# A helical minibinder against a cyanobacterial helix-turn-helix protein

A loop phenylalanine stood out in the otherwise mostly helical binding site of this target, a helix-turn-helix domain-containing protein from Cyanobacteriota. A 79-residue minibinder lay across the site with two helices.

Target sequence: MSNIRRITTRERHLILLYSNWDFSMTPTQFYAKWAVSYELIALICSRSDSTVRGWFRNGSNRRYPTHNDLLHLALMDFLLEHFEEIPEQVLHWLHLKHLE

Starting binder: SRLEELIMGLQRALGALANAMEMLVEEIAEAEEAGDEERAREARDILEFLSAMYKILDLWKMMTMEELEEEEARARRHH

Folding the sequences together gives this model.
Amino acid sequence: MSNIRRITTRERHLILLYSNWDFSMTPTQFYAKWAVSYELIALICSRSDSTVRGWFRNGSNRRYPTHNDLLHLALMDFLLEHFEEIPEQVLHWLHLKHLE
Amino acid sequence: SRLEELIMGLQRALGALANAMEMLVEEIAEAEEAGDEERAREARDILEFLSAMYKILDLWKMMTMEELEEEEARARRHH
């Protein structure tokens, strides 16, 4: 206990970001895999169509997704990948949460 | 196996959710200290969504683990 190295808040945030590395998905990856419209990607991430179109631009007008955007896309990818394996009870809870 | 791969994927998703939720708890604290009520509210809304998703995926993991145990028990009886 007393010999544990103390880390700063900044170092802690870096560790947490690294821990999320293997469960994230970029808009480019999601678009290439599922071939859905930018409008559907905007719905998944709760973003405007304008923001999402900005993720696919080149040059100075390009916008970048946040960590939350990458997580929403990874979650949707996981759900779509395993769609037929989702238990009915889990689907029911997803539906109820949507109505809240 | 299929069930084992699903369990590992759920564990990774749960870990990512937990980490994002911890970062949001700190974001809320910082926004409240700064008196930025809009920023705090937005972070709380995201945190609430991620918390609900965590509970849902945790249920799915538990159900999958039970299915795996039943599958393994059947294999022991027929082998």

Nothing was measured in a lab: structures and outcomes alike were computed predictions. Each candidate was made from the best design so far and compared with it.

## Helix 1, from target Glu85 to the Phe23 loop

Mutating binder arginine 2 to glutamate was predicted to be detrimental. Arg2 had formed a salt bridge with target Glu85, and the variant could not be placed reliably. Putting two negative charges together probably turned attraction into repulsion.

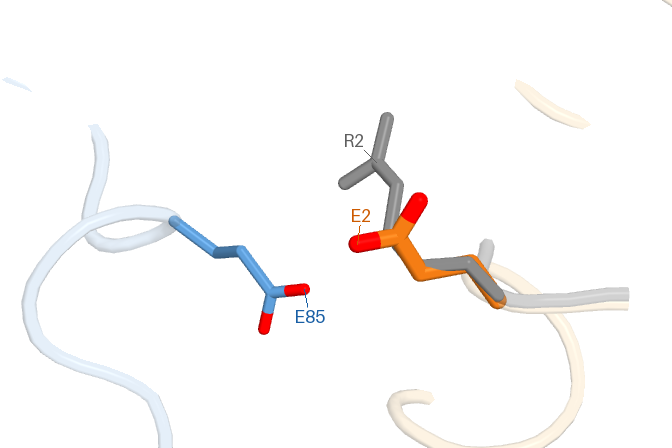
Arginine 2 to glutamate beside target Glu85, with the old side chain gray, the new one orange and target residues blue. Dashes in these pictures mark polar contacts in a single prediction; only those that persist from model to model count as bonds in the text.

The predicted effect of arginine 12 to glutamate was weaker binding. Binder Arg12 had only grazed target Phe23, so its contacts did little to explain why this candidate's pose became uncertain.

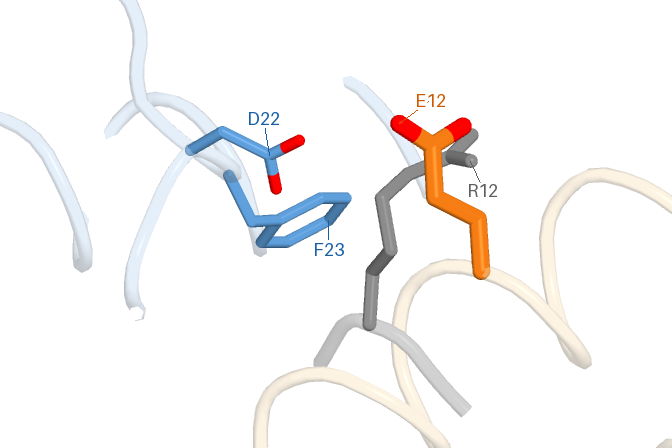
Arginine 12 to glutamate, with target Asp22 and Phe23.

There was reason to expect weaker binding from alanine 13 to valine. The binder's alanine methyl had rested against target Phe23, whereas valine gave no dependable complex. Its branched side chain may have needed more room than the ring allowed.

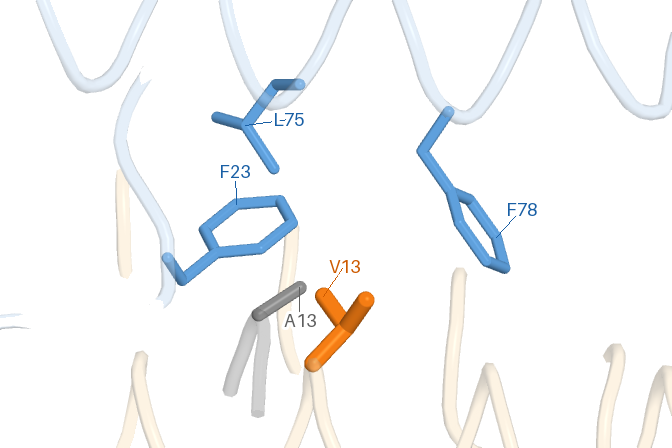
Alanine 13 to valine, with target Phe23, Leu75 and Phe78.

For alanine 16 to valine, the computed verdict was detrimental. Binder Ala16, one helical turn along, also lay against target Phe23. Valine left the docking uncertain, again suggesting crowding.

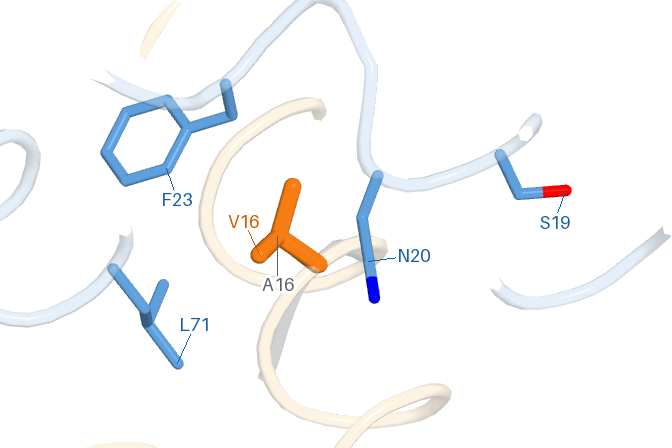
Alanine 16 to valine on the earlier pose, with target Ser19, Asn20, Phe23 and Leu71.

The modelled effect of alanine 16 to glycine was stronger binding, and the mutation was carried forward. Where alanine had pressed on target Phe23, glycine lightly brushed target Asn20, Phe23 and Leu71. Glycine usually costs helix stability, but together with the valine result, this suggested that clearance mattered more here.

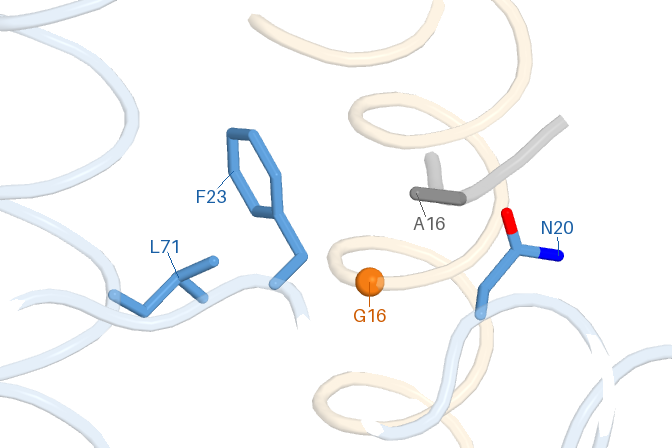
Alanine 16 to glycine, with target Asn20, Phe23 and Leu71.

## The middle of helix 1 and the neighbouring helix

Alanine 20 to isoleucine was expected to weaken binding greatly. Binder Ala20 had just reached target His67 and Leu71, and isoleucine produced no convincing arrangement. Those light contacts apparently did not signal a cavity big enough for it.

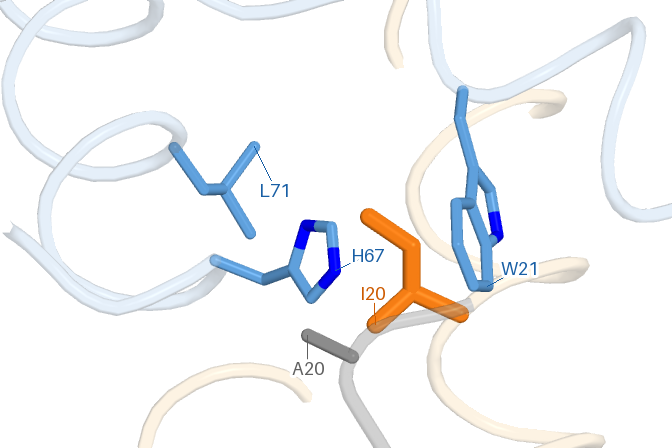
Alanine 20 to isoleucine, with target Trp21, His67 and Leu71.

A candidate combining leucine 17 to glutamine with isoleucine 56 to arginine was predicted to be highly detrimental. Binder Leu17 had met target Leu75, while Ile56, on binder helix 2, had met target Trp93 and Leu94. No reliable pose remained. Polar or charged groups plausibly suited these greasy surfaces poorly, though the loss could not be assigned to either mutation alone.

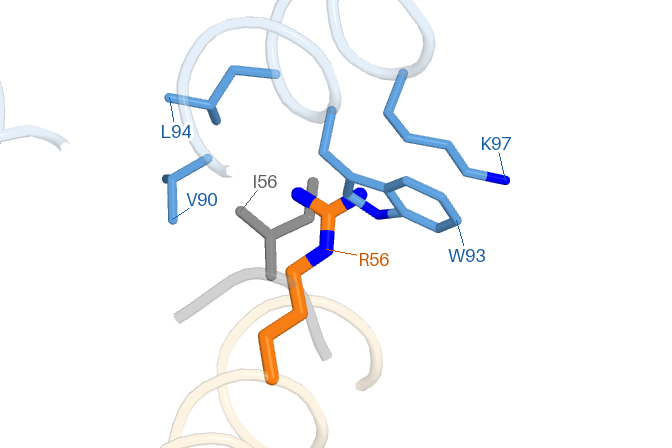
Isoleucine 56 to arginine on the earlier pose, with target Val90, Trp93, Leu94 and Lys97.

The expected effect of glycine 9 to alanine was much weaker binding. Binder Gly9 had skimmed target Phe78, and adding a single methyl left the placement unresolved. The helix may have passed too close to the ring to fit a side chain.

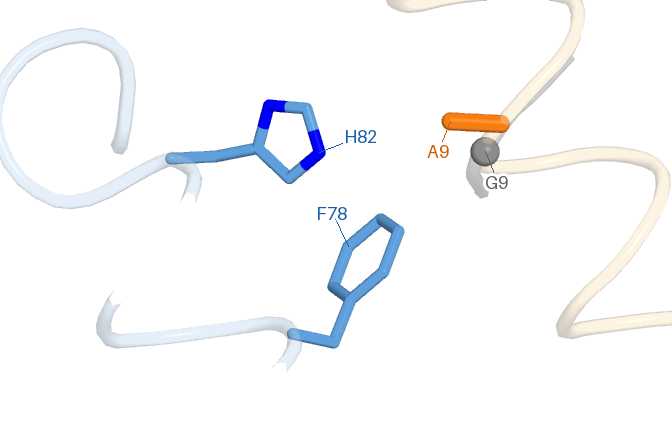
Glycine 9 to alanine, with target Phe78 and His82.

There was reason to expect far weaker binding from alanine 13 to lysine. Alanine's contact with target Phe23 gave way to an uncertain complex. As with valine, size was a plausible cause, perhaps compounded by burying a charge.

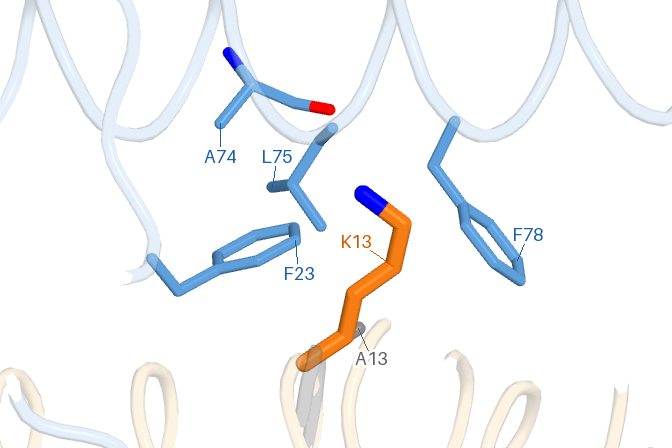
Alanine 13 to lysine on the earlier pose, with target Phe23, Ala74, Leu75 and Phe78.

For glycine 15 to glutamate, the computed verdict was strongly detrimental. Binder Gly15 had made glancing contact with target Asn20, and the variant found no trustworthy fit. Either bulk or charge could have been responsible.

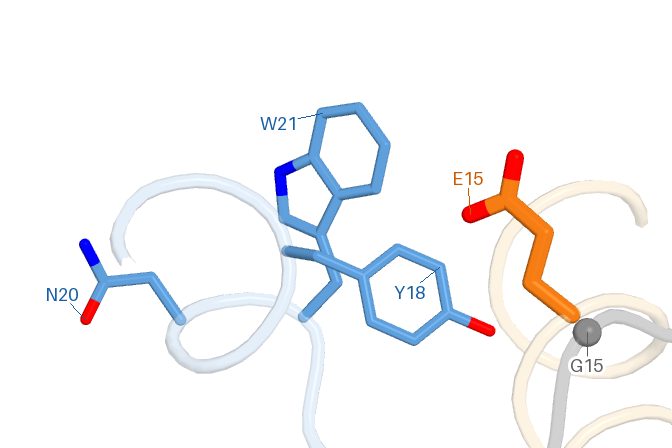
Glycine 15 to glutamate, with target Tyr18, Asn20 and Trp21.

## Around target Trp93, and the ends of helix 1

The predicted effect of alanine 52 to asparagine together with leucine 59 to tyrosine was stronger binding, so both helix 2 mutations were kept. Binder Ala52 had been grazing target Lys97, while asparagine made no consistent contact. Position 59 switched from target Gln89 to target Trp93. Pairing two aromatic side chains offered a reasonable explanation, but neither mutation was tried separately.

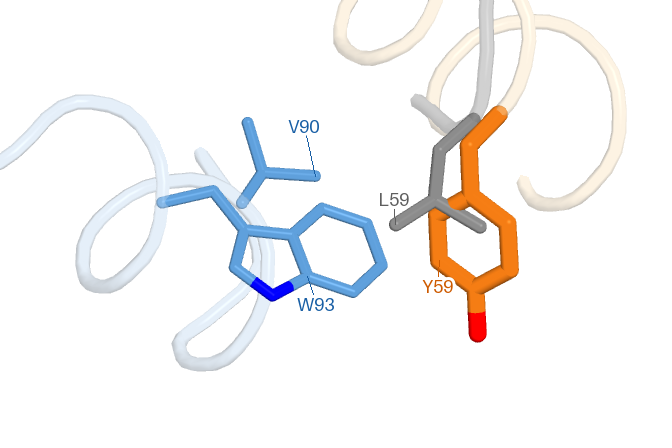
Leucine 59 to tyrosine, with the old binder laid onto the new pose beside target Val90 and Trp93.

Leucine 6 to serine plus methionine 23 to leucine was expected to make binding much weaker. In the best design so far, binder Leu6 lay against target His82 and binder Met23 against target His67. The double mutant had no well-defined pose. Serine removed hydrophobic surface and leucine replaced a flexible chain with a branched one, so either could have hurt.

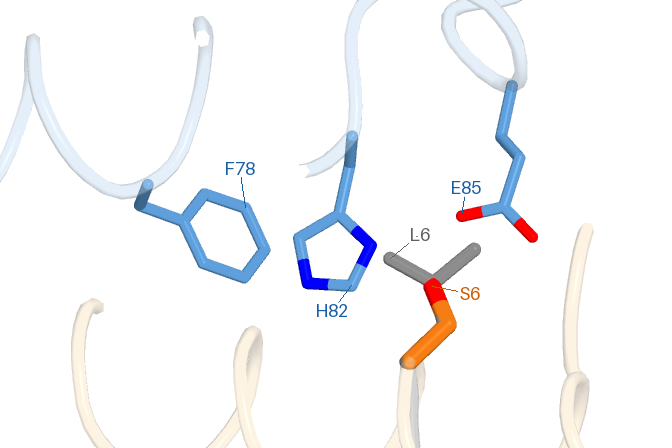
Leucine 6 to serine on the earlier pose, with target Phe78, His82 and Glu85.

## Along helix 2, and back at target Phe23

Isoleucine 56 to glycine was predicted to be severely detrimental. Binder Ile56 had nestled against target Val90, Trp93 and Leu94, which glycine scarcely reached. Binder Trp60 gained a contact with target Glu85, but lost hydrophobic packing, and perhaps a less stable helix, seemed to outweigh it.

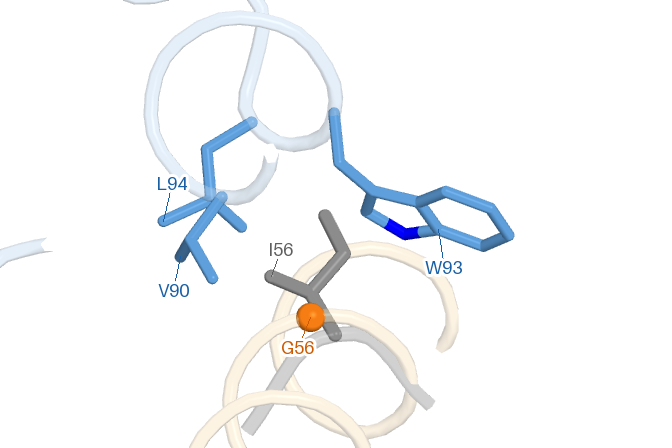
Isoleucine 56 to glycine, with target Val90, Trp93 and Leu94.

The modelled effect of leucine 57 to isoleucine was weaker binding. The leucine's faint contact with target Leu75 disappeared, although binder Leu6 picked up one with target Glu85. These small shifts explained little; isoleucine's branching near the backbone may have suited the helix less well.

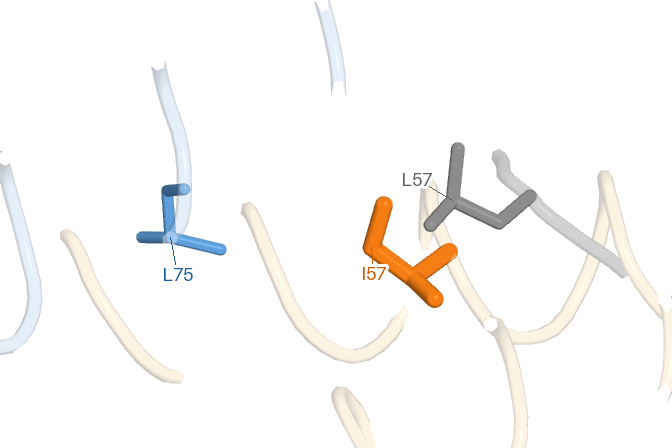
Leucine 57 to isoleucine, with target Leu75.

There was reason to expect that alanine 13 to leucine made binding far weaker. Binder Ala13 had sat against target Phe23, and the leucine variant could not be docked with any certainty. Since leucine is uncharged, size looked like the problem it shared with valine and lysine.

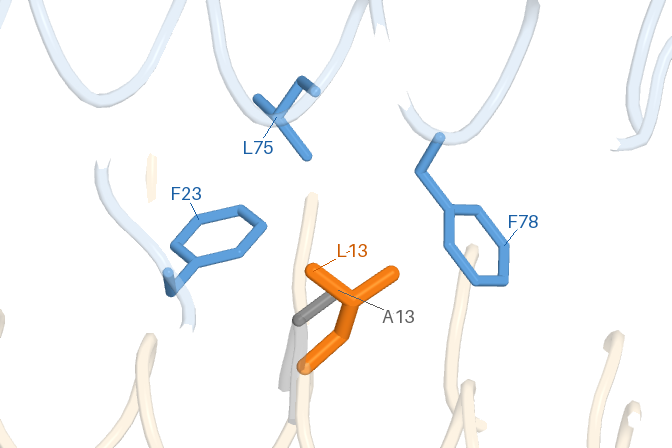
Alanine 13 to leucine, with target Phe23, Leu75 and Phe78.

For isoleucine 46 to glutamate, the computed verdict was beneficial, and the mutation was retained. Binder Ile46, on helix 2, had simply leaned on target Asn68. Glutamate preserved that contact and added hydrogen bonds to target Asn68 and His72, probably matching this polar patch better than a hydrocarbon could.

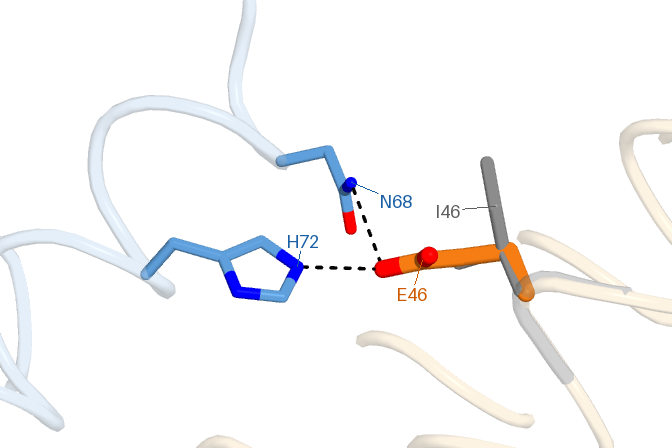
Isoleucine 46 to glutamate, with the old binder laid onto the new pose beside target Asn68 and His72.

## The whole interface

The best design overall carried alanine 16 to glycine, isoleucine 46 to glutamate, alanine 52 to asparagine and leucine 59 to tyrosine. It was predicted to bind far better than the starting binder, with a confidently modelled interface in which binder Asn52 now rested against target Lys97.

Final binder: SRLEELIMGLQRALGGLANAMEMLVEEIAEAEEAGDEERAREARDELEFLSNMYKILDYWKMMTMEELEEEEARARRHH

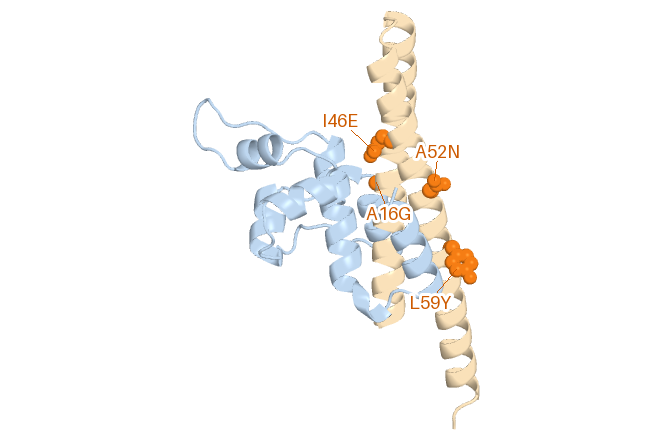
The final complex, with the target pale blue, the binder pale orange and the side chains that differ from the start as orange spheres.

On binder helix 1, the predictions favored very small residues facing target Phe23, Phe78 and their neighbours: glycine at 9, 15 and 16, and alanine at 13 and 20. They also preferred arginine to glutamate at 12 and at 2, opposite target Glu85. Binder Leu6, Leu10, Leu17 and Met23 supplied the surrounding packing, though none was tested alone.

On binder helix 2, they favored hydrophobic bulk at 56 against target Trp93 and Leu94, a hydrogen-bonding glutamate at 46, leucine over isoleucine at 57, and tyrosine at 59 together with asparagine at 52. Binder Trp60, never varied, spanned target Phe78, His82, Ile86, Pro87 and Val90. The main things to avoid, by these predictions, were enlarging the small helix 1 residues, placing an acid opposite target Glu85, and stripping hydrophobic side chains from the greasy centre of the interface.